Engineer: A tyrosine on a target helix, with the binder's leucine, methionine and alanine gathered against it, marks this site on the ester cyclase from Chloroflexota bacterium.

The target sequence is: MKKPIEDNLHLNVNVLDAYLYYALHSYPMASHEGDQHMRESTWETNKVLLLQLFEQAIHRGNLAIVDEIFSNDFLDHSTPGQPAGPQGVKDYFISIRTGFPDMRVAIDDIIAEGDRVVVRTTWHGTHQGTYEGVPPTGRQAARTLIQIFRIRDGRIVEEWNEGGGLLDSVQKDSR

The starting minibinder, 77 residues long, is: MISEKSLEEIKKLFKKKIKEFFDAKENGEDVTLMELAEGIREGLAKKLKELSVSIEELEESEDFKEFMEEVKEELQR

Co-folded model of the target and the binder:
């Protein structure tokens, strides 16, 4: 029938549940204006919002999704100087896709409580364009990132994040 | 209440997508669970429209709930 998944990686149950929940619901979540958007977000709905963000903005290059799911008052507390609202997020994703056109995000863990979602992710791609002033090296880049998002009225309003830089793995001698 | 025939068509969609996912991984392709989920989501949206079945009707089916547990077990193994 099919190969066991053990050969690749054991998957976190919370992540699997989020992916299966995402698969069951129509895209896009951020564009609905109905009851769910108006009153409250559930922890399942909030997880799906983040899955949609990574799939659409990073994997597919659909940056319009950022305008749908980020508040105009959005603030990334971990990026000093970034202007409020979705434009800074779009600029960041553009820079990622320019430097790493094949960038993929694997969700390693996703935990929701109340109006917050915490995602732990692994980012990997090939350094094929200029990124943060560094010309392409052709090397594989990887990093892990932990992000905390606060969601209000179906939109992301705040973020905190910690993790390594994409260039850390590229600028090292890959011996 | 979702018909047995409609439910079997939906299960077939899931099984096809999951098989394609594992076949791709076996062939060394770099495919992810996110890509699998999006493929299922797109296919399911089309199928539910074709069958005139709401997501709520599908989620209320005990047979479908049992099927989804089987899917989860296969993906974790």
């Amino acid at each position: 029938m099919k190969k066991p998944i053990e050969d690749n990686l054991h998957l976190n149950v919370n992540v699997l549940d989020a992916y299966l929940y995402y698969a069951l619901h129509s895209y896009p979540m951020a564009s609905h204006e109905g009851d769910q958007h108006m009153r409250e977000s559930t922890w399942e709905t909030n997880k799906v919002l983040l899955l949609q963000l990574f799939e659409q903005a990073i994997h597919r290059g659909n940056l319009a999704i950022v305008d749908e799911i980020f508040s105009n008052d959005f603030l990334d507390h971990s990026t000093p100087g970034q202007p409020a609202g979705p434009q800074g997020v779009k600029d960041y994703f553009i820079s990622i896709r320019t430097g790493f056109p094949d960038m993929r995000v694997a969700i390693d863990d996703i935990i929701a409580e109340g109006d917050r979602v915490v995602v732990r992710t692994t980012w990997h791609g090939t350094h094929q364009g200029t990124y943060e002033g560094v010309p392409p090296t052709g090397r594989q880049a990887a990093r892990t990132l932990i992000q905390i998002f606060r969601i209000r009225d179906g939109r992301i309003v705040e973020e905190w994040n910690e993790g390594g830089g994409l260039l850390d793995s590229v600028q090292k001698d890959s011996r | 209440m979702i018909s047995e025939k409609s439910l079997e068509e939906i299960k077939k969609l899931f099984k096809k997508k999951i098989k394609e996912f594992f076949d791709a991984k076996e062939n060394g392709e770099d495919v992810t669970l996110m890509e699998l989920a999006e493929g299922i989501r797109e296919g399911l949206a089309k199928k539910l429209k074709e069958l005139s079945v709401s997501i709520e009707e599908l989620e209320e089916s005990e047979d479908f709930k049992e099927f989804m547990e089987e899917v989860k077990e296969e993906l974790q193994r």

How do they meet?

Analyst: All the structures here, and all verdicts on whether binding rises, falls or holds, are computed rather than measured. That tyrosine is the target's Tyr19. The binder's second helix lies along it and the target's Tyr22, Ala23 and Leu24, while its fourth helix covers the target's Leu16 and Leu20. Each step is made from, and compared with, the best design so far, which we can call the incumbent.

Engineer: Is binding lost with I40L?

Analyst: Yes, predicted binding declines sharply. The binder's Ile40, in the second helix, rests against the target's Ala23, and with leucine the complex has no reliable arrangement. Both side chains are hydrophobic and equal in size, so the fit may depend on where they branch. The starting design remains the incumbent.

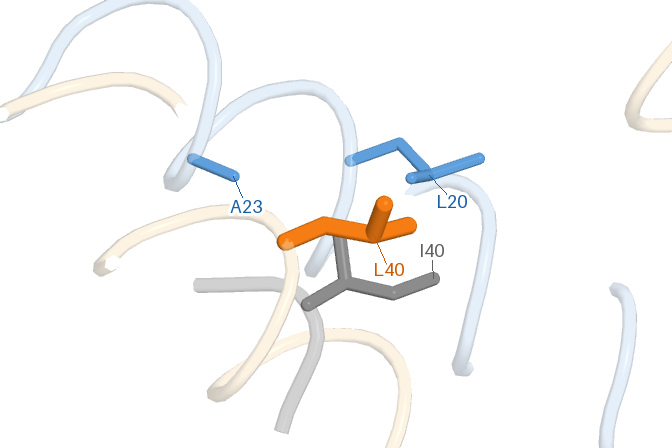
I40L is shown beside the target's Leu20 and Ala23, with the old side chain gray, the new one orange and target residues blue. In every panel, a dashed line is a polar contact in that particular model; only those that persist from model to model count as bonds in the text.

Engineer: Is K72Q expected to enhance affinity or reduce it?

Analyst: It is expected to reduce it greatly. In the binder's fourth helix, Lys72 lies across the target's Leu16 and Leu20 and forms a salt bridge with its Asp17. The glutamine variant cannot be placed with confidence. Being shorter and neutral, glutamine probably cannot serve both the leucines and the acid.

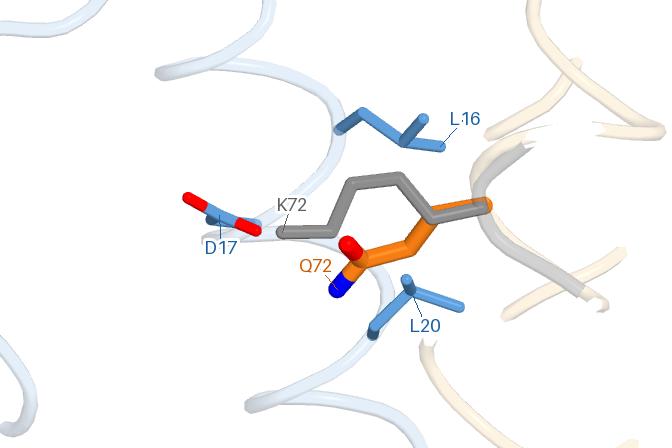
K72Q is overlaid on the incumbent's pose near the target's Leu16, Asp17 and Leu20.

Engineer: Suppose R77M is introduced. What happens to binding?

Analyst: Predicted binding decreases steeply. Arg77, the binder's terminal residue, only grazes the target's Ile5, yet the methionine variant has no dependable placement. So faint a contact does not explain the loss.

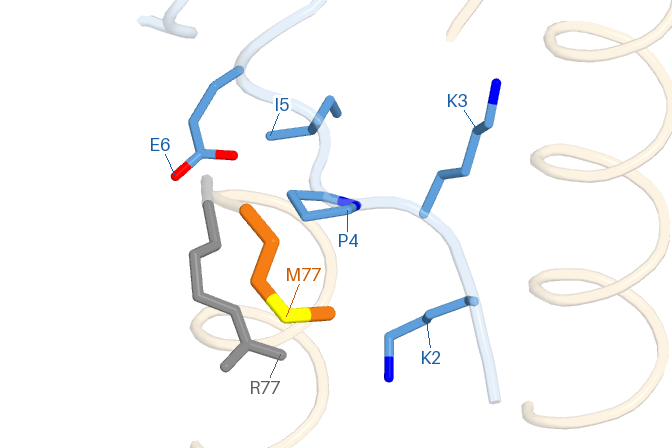
R77M is overlaid on the incumbent's pose beside the target's Lys2 through Glu6.

Engineer: Is binding lost with R77F?

Analyst: Yes, modelled binding falls a long way. Phenylalanine replaces the arginine that brushes the target's Ile5, and the binder's position again becomes uncertain. With both hydrophobic replacements faring poorly, this end of the chain may prefer a charged or polar residue.

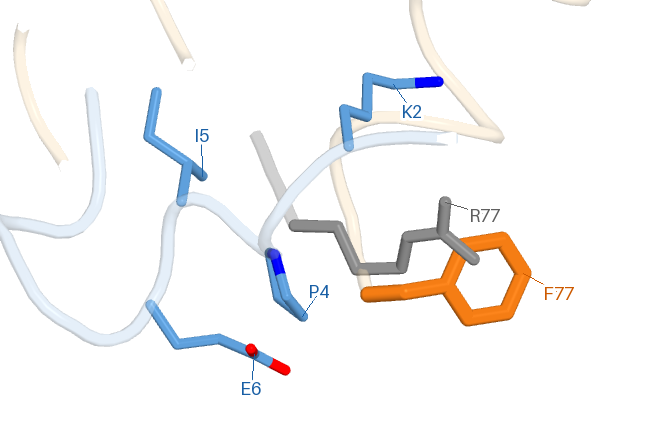
R77F is overlaid on the incumbent's pose near the target's Lys2, Pro4, Ile5 and Glu6.

Engineer: Are K72V and R77L together expected to enhance or reduce affinity?

Analyst: They are expected to reduce it severely, and no trustworthy complex emerges. Valine cannot reproduce the salt bridge from the binder's Lys72 to the target's Asp17, and leucine makes the terminus hydrophobic again. Both fit the earlier results at these positions, but their effects cannot be separated.

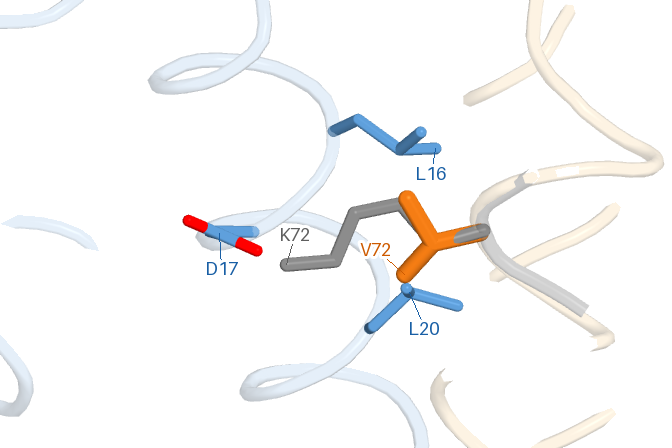
K72V is overlaid on the incumbent's pose by the target's Leu16, Asp17 and Leu20.

Engineer: What happens to binding if L33I goes in?

Analyst: It is predicted to drop sharply. The binder's Leu33, early in the second helix, nestles against the target's Leu11 and Tyr19, whereas the isoleucine variant finds no convincing seat. Moving the branch next to the backbone may spoil that fit. The starting design is still the incumbent.

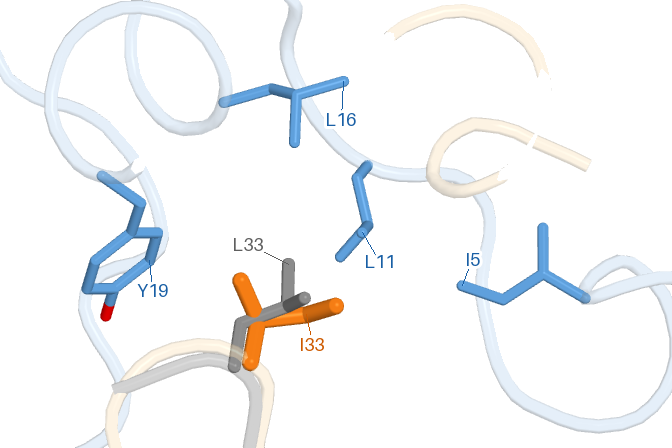
L33I is overlaid on the incumbent's pose among the target's Ile5, Leu11, Leu16 and Tyr19.

Engineer: Is binding lost with E56D?

Analyst: No, the prediction is a gain. Position 56 is in the binder's third helix, and neither glutamate nor the shorter aspartate keeps a steady contact with the target, so the contacts offer no explanation. E56D is carried forward in the new incumbent.

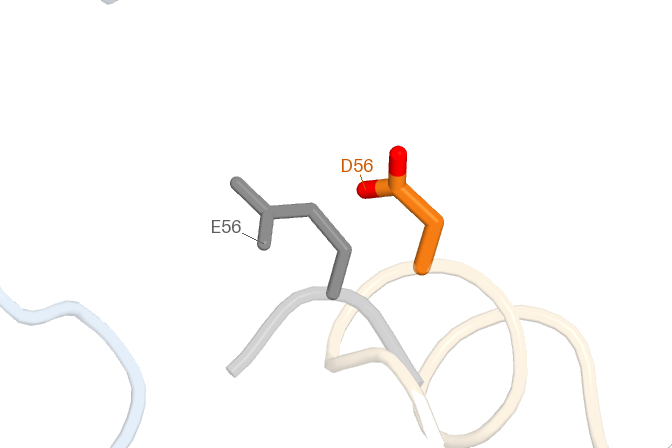
E56D is shown with no target residue close enough to be drawn.

Engineer: Should F22L with Q76F enhance affinity or reduce it?

Analyst: The pair is expected to reduce it greatly. In the incumbent, the binder's Gln76, in the fourth helix, leans on the target's Leu16 and hydrogen-bonds to the backbone of its Leu11. A phenylalanine side chain cannot make that bond. The binder's Phe22, in the first helix, has no lasting target contact but might support the fold. The variant's placement is unresolved, and either substitution could be responsible.

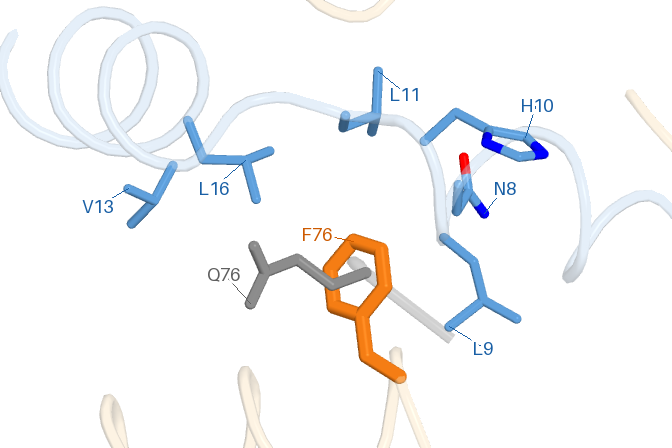
Q76F is overlaid on the incumbent's pose near the target's His10, Leu11, Val13 and Leu16.

Engineer: Say D30Q and R41I go in together. What happens to binding?

Analyst: Computed binding decreases heavily. The binder's Asp30, in a loop, forms a salt bridge with the target's Arg104, and the binder's Arg41, in the second helix, lies against the target's Tyr22, Ala23 and Ser26. The variant settles into no clear pose. It loses a charge pair and puts a side chain branched at its beta carbon into a helix, and either might hurt.

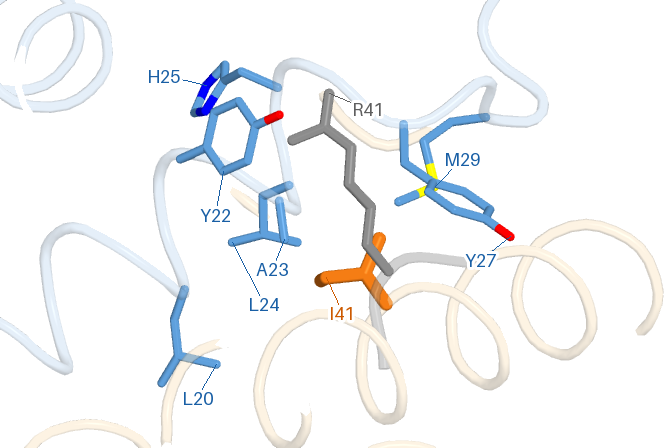
R41I is shown with target residues including Tyr22, Ala23, His25 and Tyr27.

Engineer: Is binding lost with I55L and L75Q?

Analyst: Yes, predicted binding declines drastically. The binder's Ile55, in the third helix, meets the target's Leu24, and its Leu75, in the fourth, meets the target's Leu16. The new contacts cannot be read reliably. A polar glutamine plausibly suits a leucine neighbor poorly, although the changed shape at 55 may matter too.

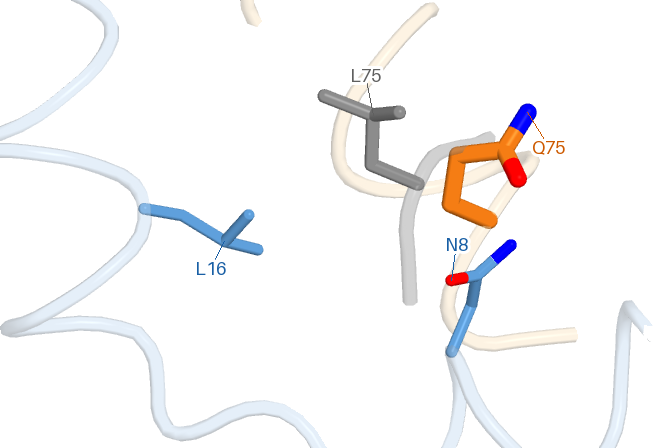
L75Q is overlaid on the incumbent's pose beside the target's Asn8 and Leu16.

Engineer: Is M34L expected to be affinity-enhancing or affinity-reducing?

Analyst: It is expected to be reducing. From the second helix, the binder's Met34 reaches the target's Tyr19, Tyr22, Leu51 and Glu55. Leucine keeps the others but loses Leu51, and a contact gained between the binder's Lys72 and the target's Leu16 does not compensate. Methionine's longer, flexible chain seems to fill this spot better.

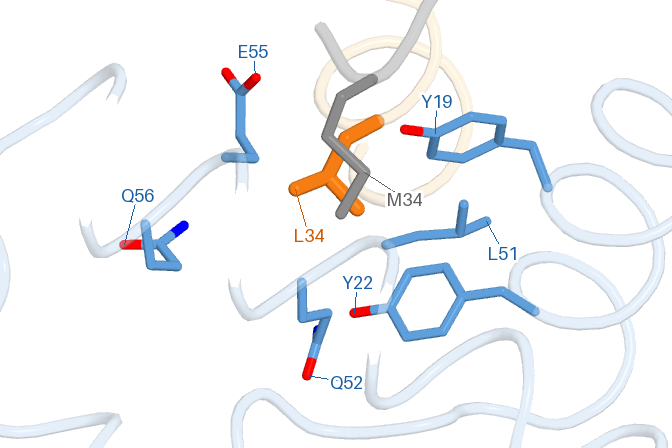
M34L is shown among the target's Tyr19, Tyr22, Leu51 and Glu55.

Engineer: What happens to binding when F14Y accompanies M34L?

Analyst: Predicted binding decreases sharply. The binder's Leu34 again misses the target's Leu51, while its Glu59 gains contact with the target's Leu24. Position 14, in the binder's first helix, only skims that same Leu24 with either ring. Since M34L alone costs less, the added hydroxyl appears harmful in this combination, though the contacts do not show why.

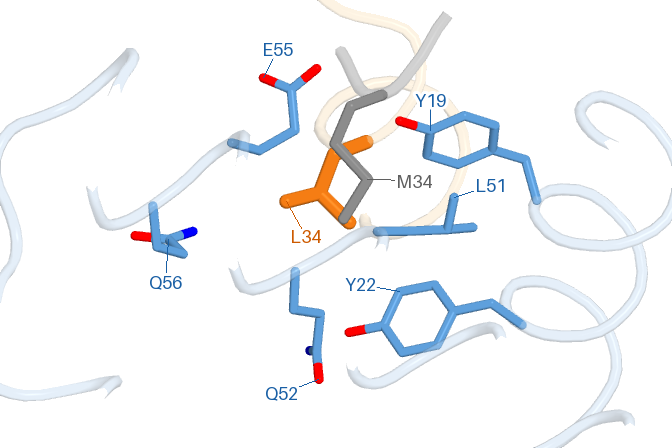
M34L is shown by the target's Tyr19, Tyr22, Leu51, Gln52, Glu55 and Gln56.

Engineer: Is binding lost with E38S?

Analyst: Yes, modelled binding declines. The binder's Glu38, in the second helix, lies against the target's Tyr22 and forms a salt bridge with its Arg60. Serine hardly reaches the ring and has no charge for the bridge. Those losses probably outweigh a contact gained between the binder's Lys72 and the target's Leu16.

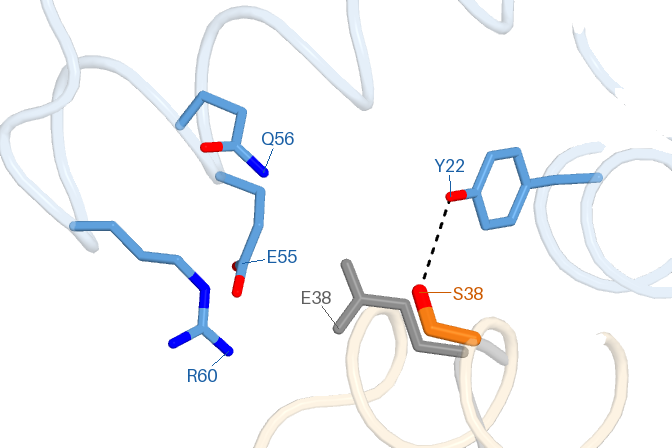
E38S is shown near the target's Tyr22, Glu55, Gln56 and Arg60.

Engineer: Is R41V expected to enhance or reduce affinity?

Analyst: It is expected to reduce it greatly. The arginine's contacts with the target's Tyr22, Ala23 and Ser26 give way to an uncertain pose, this time from a lone substitution. Valine, like the earlier isoleucine, branches at the beta carbon, which may strain the helix or crowd the target.

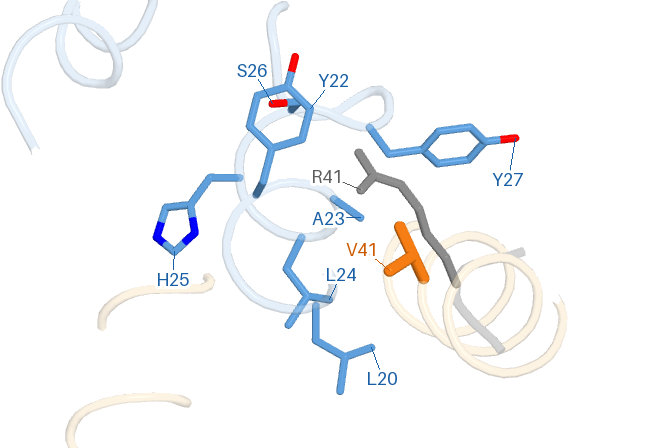
R41V is shown with target residues including Tyr22, Ala23, Ser26 and Tyr27.

Engineer: Suppose E26L is introduced. What happens to binding?

Analyst: It is predicted to fall steeply. The binder's Glu26, in the first helix, has no persistent target contact, yet the leucine variant cannot be positioned reliably. The contacts leave this unexplained, and the incumbent still carries only E56D.

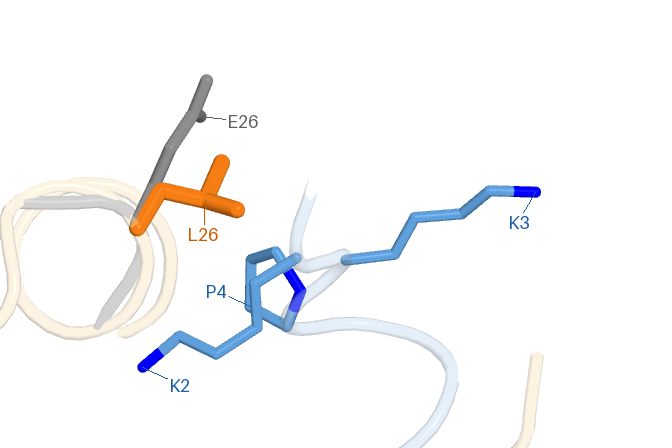
E26L is overlaid on the incumbent's pose near the target's Lys2, Lys3 and Pro4.

Engineer: Is binding lost with L48Y?

Analyst: No, predicted binding improves. The binder's Leu48, in the second helix, has no steady hold on the target, but tyrosine hydrogen-bonds to the backbone of the target's Leu24. Its longer reach and hydroxyl probably supply a new anchor. The binder's Met34 also gains contact with the target's Gln52, and its Ile55 with the target's His25. L48Y joins E56D in the incumbent.

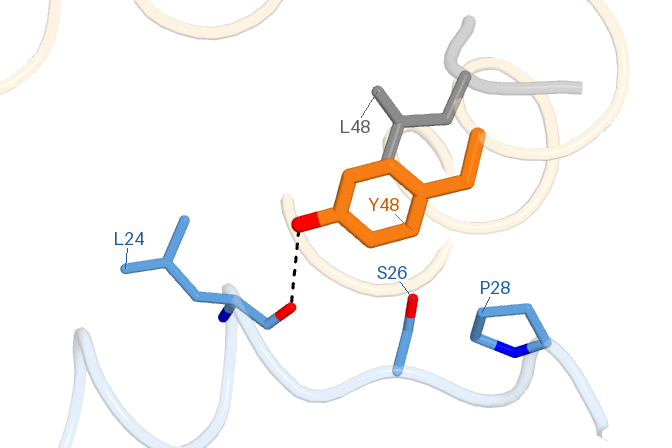
L48Y is shown beside the target's Leu24, Ser26 and Pro28.

Engineer: Are R41A and M68L together expected to enhance or reduce affinity?

Analyst: They are expected to enhance it, and both are kept. In the incumbent, the binder's Arg41 contacts the target's Tyr22, Ala23, Ser26 and Tyr27 and hydrogen-bonds to the target backbone at Tyr22 and His25. Alanine retains only Ala23. In the fourth helix, the binder's Met68 rests on the target's Leu20, whereas leucine merely brushes the target's Leu24.

Elsewhere, the binder's Thr32 gains a hydrogen bond to the target's Glu55, and its Ala45 meets the target's Tyr27. Small, helix-friendly alanine may let the helix settle in a way valine and isoleucine cannot. But the background now includes Tyr48, and neither substitution appears alone, so the credit stays with the pair.

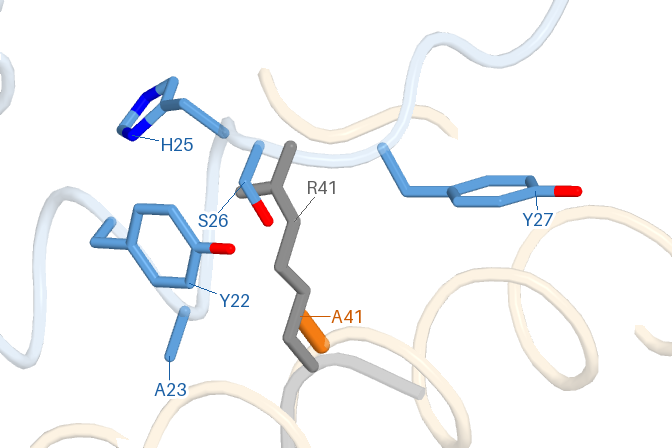
R41A is shown with the target's Tyr22, Ala23, His25, Ser26 and Tyr27.

Engineer: Which design is best overall?

Analyst: The one carrying R41A, L48Y, E56D and M68L. It is predicted to bind far better than the start, with a confidently modelled interface.

Its sequence is: MISEKSLEEIKKLFKKKIKEFFDAKENGEDVTLMELAEGIAEGLAKKYKELSVSIDELEESEDFKEFLEEVKEELQR

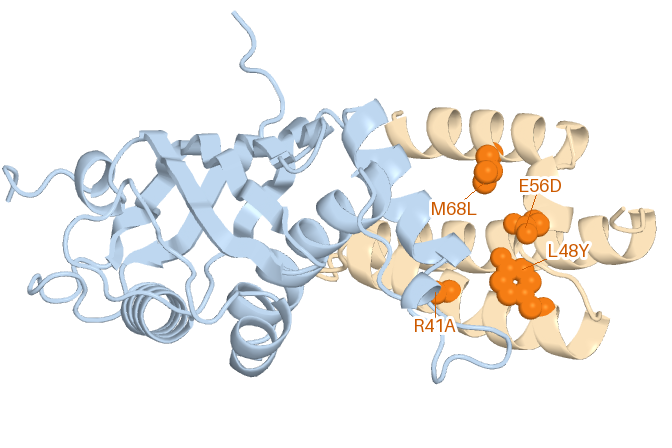
The whole final complex is shown with the target pale blue, the binder pale orange and the side chains that differ from the start as orange spheres.

Engineer: What does this target want from a binder?

Analyst: The predictions favor a closely fitted hydrophobic face, with the binder's Leu33 and long, flexible Met34 against the target's Tyr19, and its Ile40 against the target's Ala23. They favor charge pairs around that face, from the binder's Glu38 to the target's Arg60 and from its Lys72 to the target's Asp17. A tyrosine at binder position 48 adds a hydrogen bond to the target backbone.

On the weaker evidence of paired substitutions, they also favor keeping the binder's acidic Asp30, hydrophobic Ile55 and Leu75, and hydrogen-bonding Gln76, and combining Ala41 with Leu68. Aspartate at 56 is preferred without an evident reason.

They disfavor beta-branched side chains at binder positions 33 and 41, leucine at 34 or 40, shorter neutral residues at 38 or 72, and hydrophobic replacements at 26 or 77. Shape matters enough here that even exchanging leucine and isoleucine can carry a large predicted cost.